# Mutational analysis of a minibinder against a PadR-like regulator

A tyrosine stood out in the binding site on the PadR-like transcriptional regulator from Methanoregula: the first helix of an 86-residue minibinder packed around it and hydrogen-bonded to it through an aspartate. All structures, and all gains, losses or ties in binding, were computed rather than measured.

Target sequence: MTSLLQFAAKKSERARSLLALYVIHSLSKGEKSGYDILKELGELTEGNWVPSKGTLYPLLHQLEEEGQIVSVPKTTGARARAVFCLTPLGKETLKRIRAHSGEHHKKMAHYRQVITAIFGDTIHPELNLLFEIKTLLDEVQKENEPEAMKILRRCRDELKKSVNRT

Starting binder: PSAEELFPELLELLKSFFRDFFDFVSEASGSSAFKFDEDDVYEFFDEYVKEYEENGEDSTEEEVLKAVGRQFYQFYQLVYEILSDD

The predicted pose of the binder on its target:
């Protein structure tokens, strides 16, 4: 089944803002090629969102024109290819976005609660359970976090038995 | 039937989420690349429903809602990780 995010990436510029955010995030971890960005995103999303080169490269060009990133020629092996880096402006852009992350995490949790309320009985049961567990984890007192982690690890270990048995 | 007629609550959720997210990113970045257009959500969802039906799968309203719910959760997780990684 094609994801909405993957579908949006195929339908042109509608998902450009998320892709732009990811590009800046990815380059904050080090310089890399456009190919590396696509590979990284594909691995992170387990193949559910892999934008085309026809979507990514025009966006990289726009970000470079806006001064957020810069390309540098680099020869690796037998081929030259462009490697992209954040500029000081690009680093500042990401810093500003992250500085307000707490407020946006609250909004994101709100949307998760609304999804659960609307789709609770109509969404796959384990998805509802995962949302509920995540909500509980966000509410755990700091002094109880080690016990919460212990519970999660035990759950993971028991689930592994079910995967391996049949 | 249009996506608005089938999934009005889902469409309002998506519009609110995309508006809030892109308004935030647009303000923080100062970039016009993050402009949000509500009509894109309608067109976006309608194209998803059409593609799902055209691929020959026997889709129910519940199955479509579950699929969209899973994809919205994956989008939420990606944004959460980007904003949390320091």

Besides engaging this tyrosine, target Tyr111, the binder laid its third helix against target Leu18, Tyr22 and Met108. Each binder mutant was built on the current lead, initially the starting design, and its mutations were kept only where stated.

## Ser16Pro/Phe24Tyr

In helix 1, Ser16 had touched target Tyr111, and Phe24 target His100 and His104. The pair had no appreciable effect on predicted binding. Pro16 lost its contact while Tyr24 hydrogen-bonded to the target's Arg96 backbone, so the changes may have cancelled.

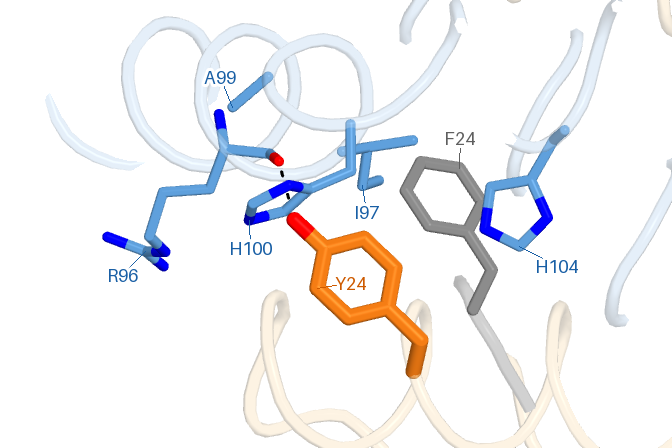
Phe24Tyr (old side chain gray, new orange) with target Arg96, Ile97 and His100 (blue). Dashes in these pictures mark polar contacts in a single prediction; the text follows the consensus of the predictions, so the two can differ.

## Glu9Lys/Phe72Leu/Asp85Glu

Glu9 had lacked a steady partner, whereas Phe72 met target Ile115 and Asp85 target Arg98. With these mutations introduced, computed affinity held steady. Both contacts faded, perhaps offset by new ones to target Ile118 and His104.

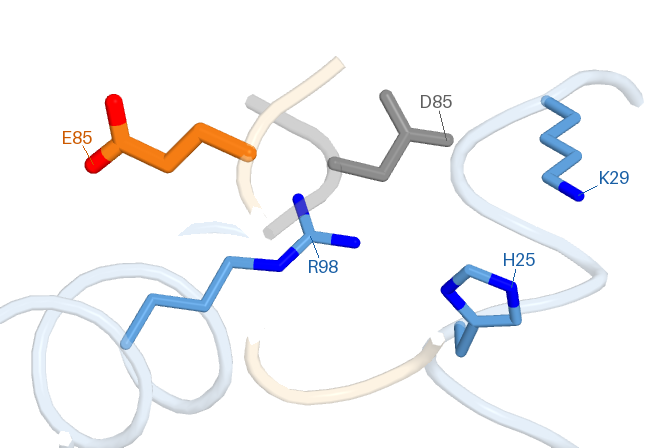
Asp85Glu with target His25, Lys29 and Arg98.

## Asp40Asn/Glu43Asp/Glu47Asn/Phe72Ser

In helix 2, Asp40 and Glu43 had formed salt bridges with target Arg14, and Glu47 had touched target Phe7 and Lys11; Phe72 met target Ile115. The set seemed inconsequential for modelled binding. The binder shifted, but Asp43 retained its salt bridge, possibly cushioning the losses.

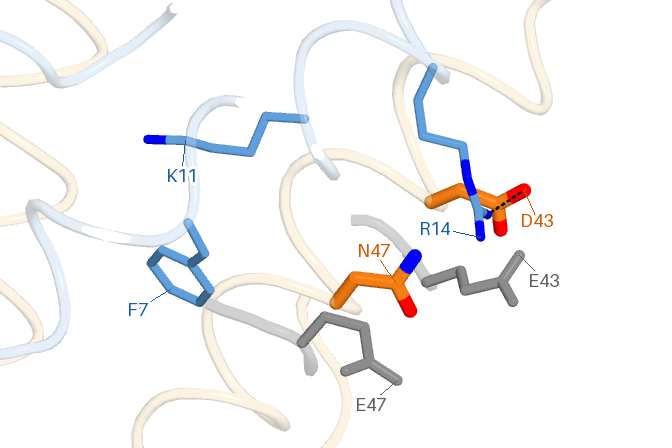
Glu43Asp and Glu47Asn with target Phe7, Lys11 and Arg14.

## Val68Ala

Val68, in helix 3, had only grazed target Leu4. The Val68Ala form was predicted to grip about as tightly. Alanine made no steady contact, and there was presumably little to lose.

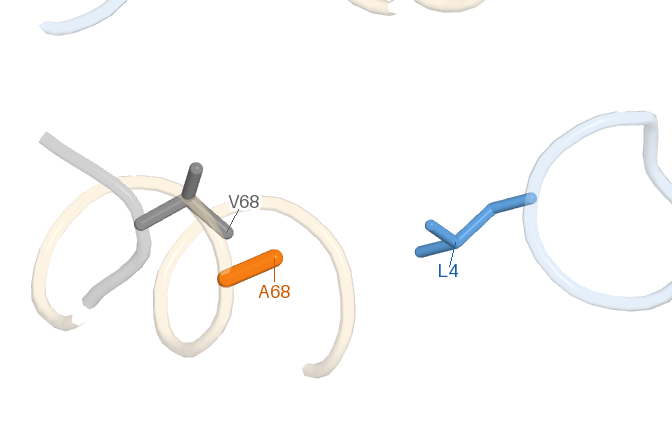
Val68Ala with target Leu4.

## Phe24Tyr/Gln77Asp

Phe24 had rested on target His100 and His104, while Gln77 in helix 3 had no regular partner. The variant enhanced computed affinity and became the current lead. Tyr24 added hydrogen bonds to the target backbone at Arg96 and Ile97, and Asp77 formed a salt bridge with target Lys134. Since Phe24Tyr had been neutral alongside Ser16Pro, either Asp77 contributed or the proline had masked a benefit.

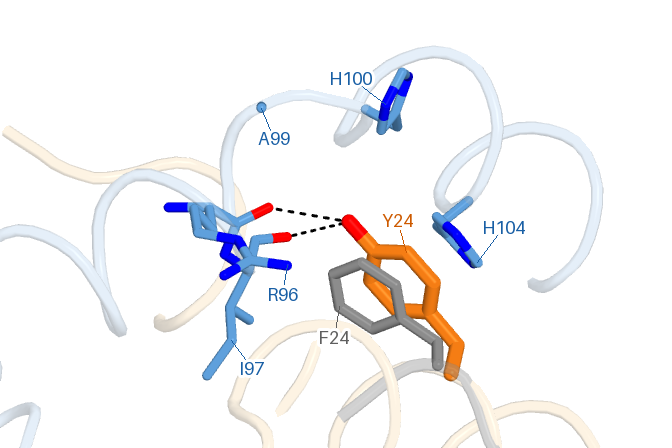
Phe24Tyr with target Arg96, Ile97, His100 and His104.

## Phe17Ile/Asp40Met/Tyr76Ile

Phe17 had contacted target Met108 and Tyr111, Asp40 the target's Ala15 backbone, and Tyr76 target Met108, Arg112 and Phe131. The mutations left predicted binding essentially unchanged. Ile17 kept its partners and Ile76 only Arg112; Met40 packing against target Arg14 and Ala15 may have compensated.

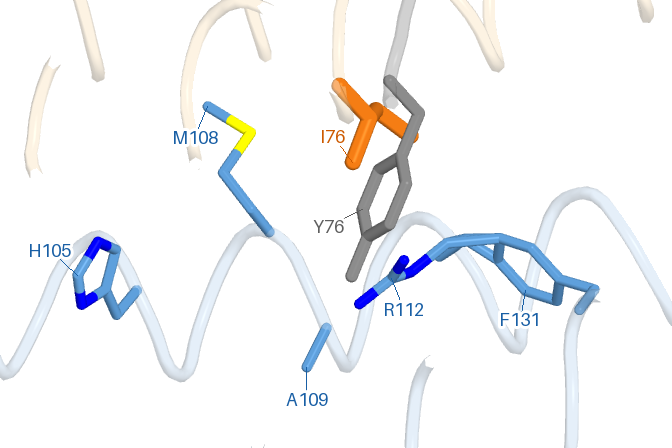
Tyr76Ile with target Met108, Arg112 and Phe131.

## Phe72Leu/Tyr76His

In helix 3, Phe72 had lain against target Arg112 and Ile115, and Tyr76 against target Met108, Arg112 and Phe131. With both replaced, modelled affinity stayed level. Leu72 hardly reached the target, but His76 preserved the tyrosine's packing and hydrogen-bonded to the Met108 backbone, suggesting that a smaller ring sufficed.

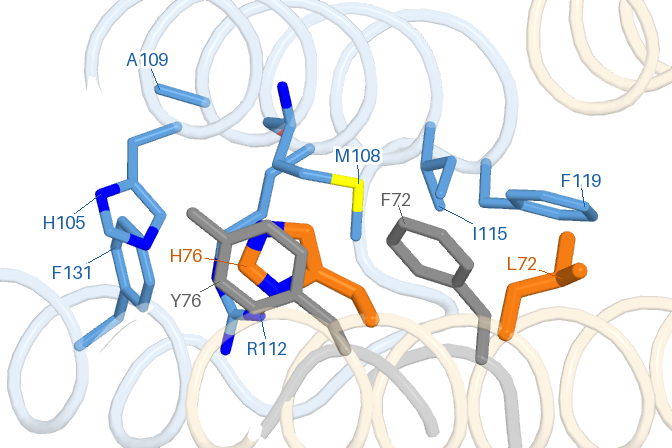
Tyr76His and Phe72Leu with target Met108, Arg112 and Ile115.

## Ala33Ile/Phe44Leu/Gly69Lys

Loop residue Ala33 had skimmed the target around Leu63, Phe44 had no stable contact in the current lead, and Gly69 brushed target Ile123. The combination appeared favorable to predicted binding and was carried forward. Ile33 settled against target Gln62, Leu63 and Glu66, Leu44 against target Leu18 and Trp49, and Lys69 against target Phe119. Fuller packing probably helped, although no mutation could be credited alone.

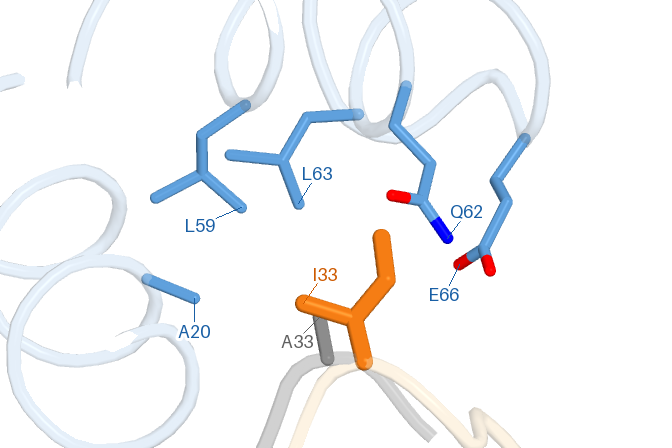
Ala33Ile with target Gln62, Leu63 and Glu66.

## Ala28Ser/Ser29Leu/Ile82Met

Ala28 and Ser29 had adjoined target Ile97, while Ile82 touched target Leu21 and His25 and made a backbone hydrogen bond to target Arg98. This form was predicted to grip far less tightly. It could not be placed reliably on the target, so no contacts were available to explain the loss.

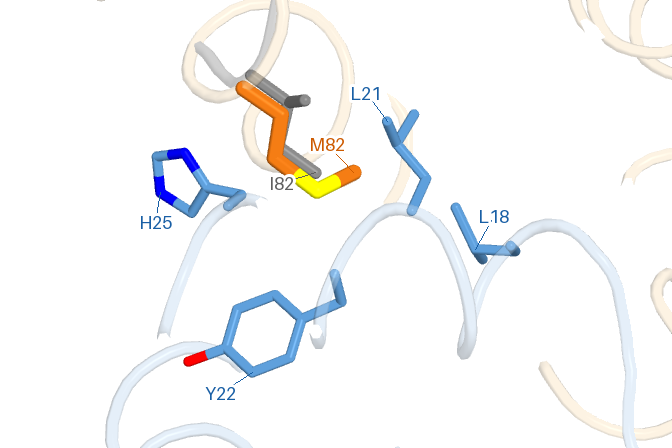
Ile82Met with target Leu21, Tyr22 and His25.

## Phe17Ile/Tyr76Glu

Phe17 had covered target Met108 and Tyr111; Tyr76 had touched target Met108 and Arg112 and hydrogen-bonded to the Met108 backbone. The variant reduced computed affinity. Ile17 kept its partners, and Glu76 exchanged the hydrogen bond for a salt bridge with Arg112. Because Ile17, Ile76 and His76 had been tolerated in earlier combinations, the cost of burying a charge beside methionine was a plausible cause.

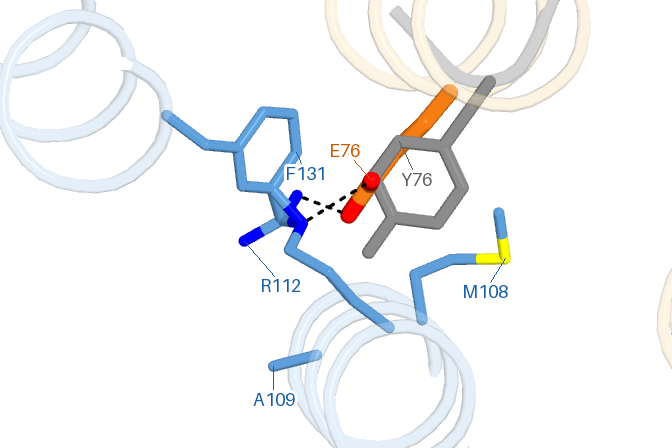
Tyr76Glu with target Met108, Ala109 and Arg112.

## Phe17Tyr/Tyr24Trp/Gln71Tyr/Ile82Thr

Tyr24 had hydrogen-bonded to the target backbone at Arg96, Ile97 and Ala99. Phe17 had met target Met108 and Tyr111, Gln71 target Asn48, and Ile82 target Leu21 and His25. Together, the mutations greatly weakened predicted binding. Their packing partners persisted, but Trp24 lacked the backbone bonds and Thr82 offered less nonpolar surface; either could have contributed.

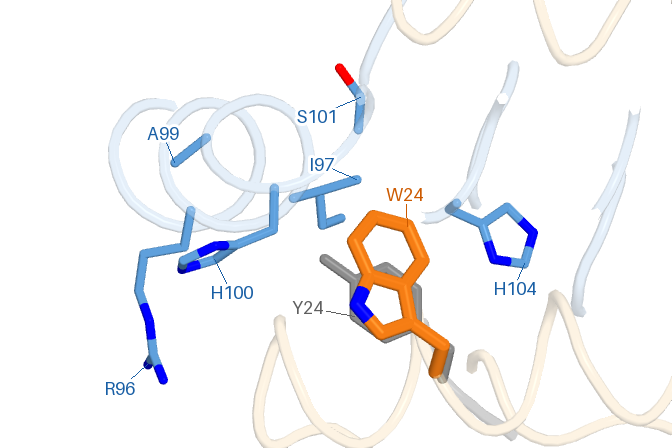
Tyr24Trp with target Arg96, Ile97, His100 and His104.

## Val79Ile

Val79, in helix 3, had touched target Met108. With isoleucine introduced, modelled affinity rose, and the mutant became the current lead. Ile79 reached target Leu18 as well as Met108. The gain belonged to this mutation alone, whose extra carbon probably filled a hydrophobic gap between the target helices.

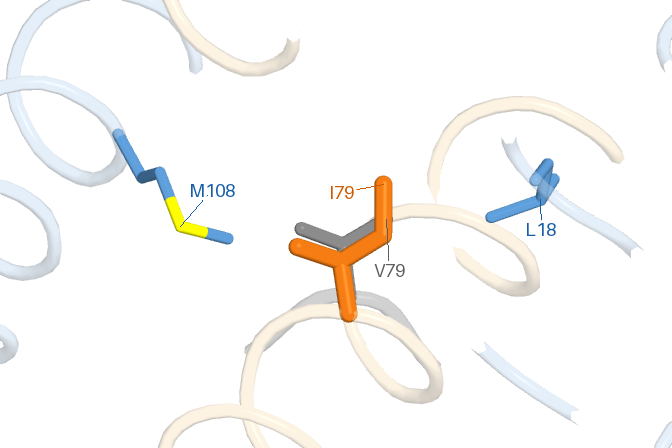
Val79Ile with target Leu18 and Met108.

## Ser31Asn/Ile82Phe

Loop residue Ser31 had hydrogen-bonded to target Glu66, and Ile82 had nestled among target Leu21, Tyr22 and His25. The pair seemed unfavorable to computed binding. Asn31 kept the bond and Phe82 additionally reached target Leu18, but helix 1 lost contacts at target Arg96 and Ile97. The bulkier ring may have disturbed the neighboring fit.

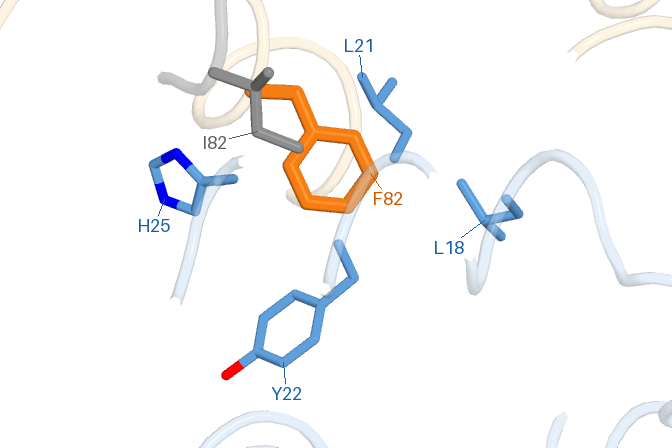
Ile82Phe with target Leu18, Leu21, Tyr22 and His25.

## Glu47His/Tyr52Arg/Leu78Phe

Glu47 had grazed target Asn48, while Tyr52 lay on target Leu5 and Leu78 on target Tyr22. This form was expected to hold the target far more loosely. His47 and Arg52 found no steady partners, whereas Phe78 spread onto target Leu18 and Trp49. Crowding there, or the loss of Tyr52, might have been responsible, but the contacts did not explain so large a drop.

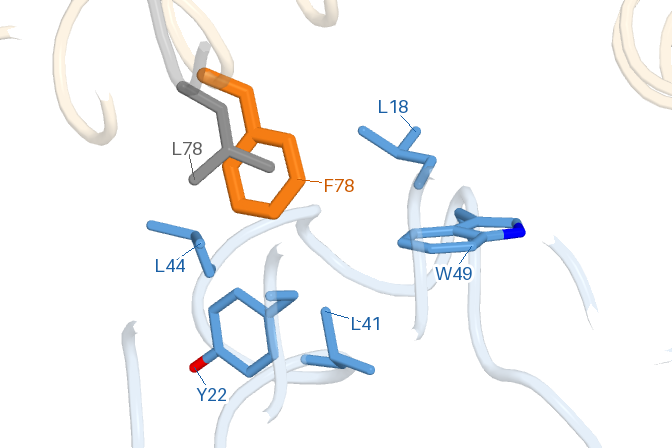
Leu78Phe with target Leu18, Tyr22 and Trp49.

## Phe7Asp/Glu43Tyr

Binder Phe7 had contacted the target's Ser3, Leu4 and Phe7, and Glu43 had brushed target Ser12 and Ala15. The variant was affinity-neutral in the model. Asp7 disengaged and Tyr43 leaned on target Arg14, suggesting that the lost packing was dispensable or compensated.

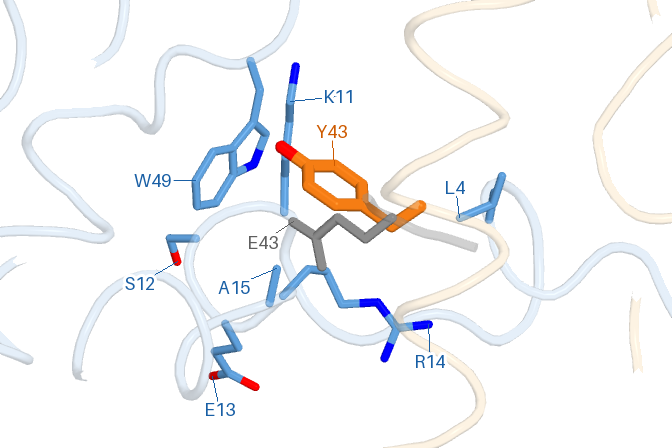
Glu43Tyr with target Ser12, Arg14 and Ala15.

## Leu6Ile/Phe21Thr/Tyr73Phe/Phe75Leu

Leu6 had touched target Phe119, Phe21 target Leu21, and Phe75 target Leu18 and Trp49; Tyr73 had met target Arg112 and hydrogen-bonded to target Thr116. The set improved predicted binding and was retained. Ile6 moved to target Ile118 and Thr21 hydrogen-bonded to target His104, while Phe73 kept Arg112 and Leu75 kept Leu18. Smaller side chains and the new polar bond may have improved seating, though their effects were not separated.

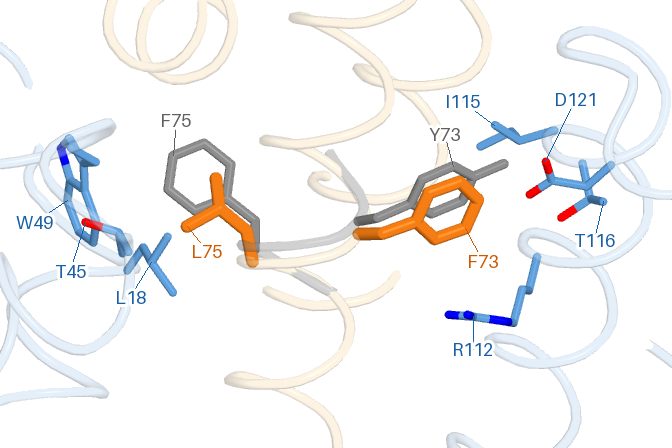
Tyr73Phe and Phe75Leu with target Leu18, Trp49, Arg112 and Thr116.

## Leu10Ala/Glu43Asp/Gln71Lys

Leu10 had contacted target Phe119, Glu43 target Arg14, and Gln71 target Asn48. With these mutations in place, computed affinity held steady. Each position kept its partner, which probably explained the tie, although Lys71 added a hydrogen bond to the Asn48 backbone.

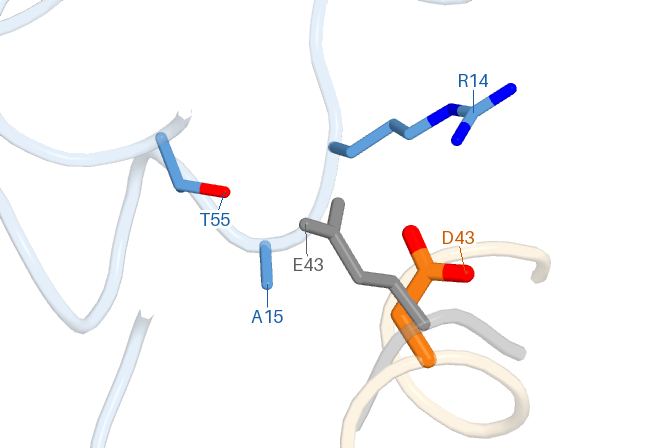
Glu43Asp with target Arg14, Ala15 and Thr55.

## The resulting design and the target's preferences

The best design carried Leu6Ile/Phe21Thr/Phe24Tyr/Ala33Ile/Phe44Leu/Gly69Lys/Tyr73Phe/Phe75Leu/Gln77Asp/Val79Ile. It was predicted to bind far better than the starting design, through a confidently modelled interface.

Final binder: PSAEEIFPELLELLKSFFRDTFDYVSEASGSSIFKFDEDDVYELFDEYVKEYEENGEDSTEEEVLKAVKRQFFQLYDLIYEILSDD

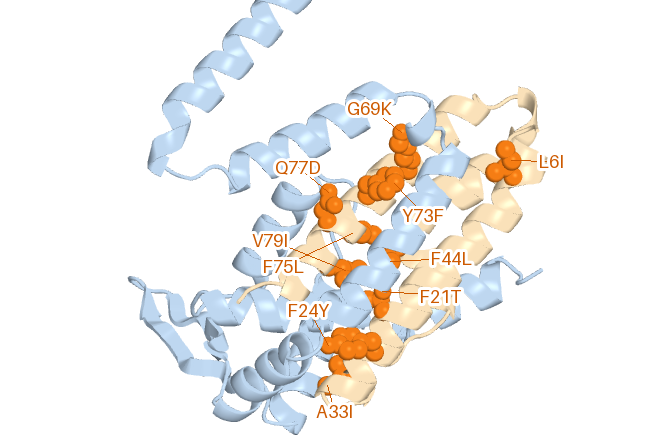
The final complex, with the target pale blue, the binder pale orange and the mutated side chains as orange spheres.

The predictions favored aliphatic side chains against the target's hydrophobic patch of Leu18, Leu21, Tyr22, Trp49 and Met108. Binder Ile79 had the clearest support, and Leu44, Leu75, Leu78 and Ile82 completed this packing. Elsewhere, binder Ile33 covered target Leu63, and binder Phe17 and Asp20 held target Tyr111.

Favored combinations also supplied polar partners: hydroxyl-bearing binder Tyr24 for the target backbone near Ile97 and Thr21 for target His104. In the final model, binder Lys69 and Asp77 formed salt bridges with target Asp121 and Arg112, respectively. Binder positions 40, 43, 68 and 72 tolerated substitution.

The predictions disfavored combinations that replaced binder Ile82 or placed tryptophan at 24, glutamate at 76 or phenylalanine at 78, although none of these mutations was tested alone. Around the hydrophobic patch, a close fit appeared to matter more than added aromatic bulk.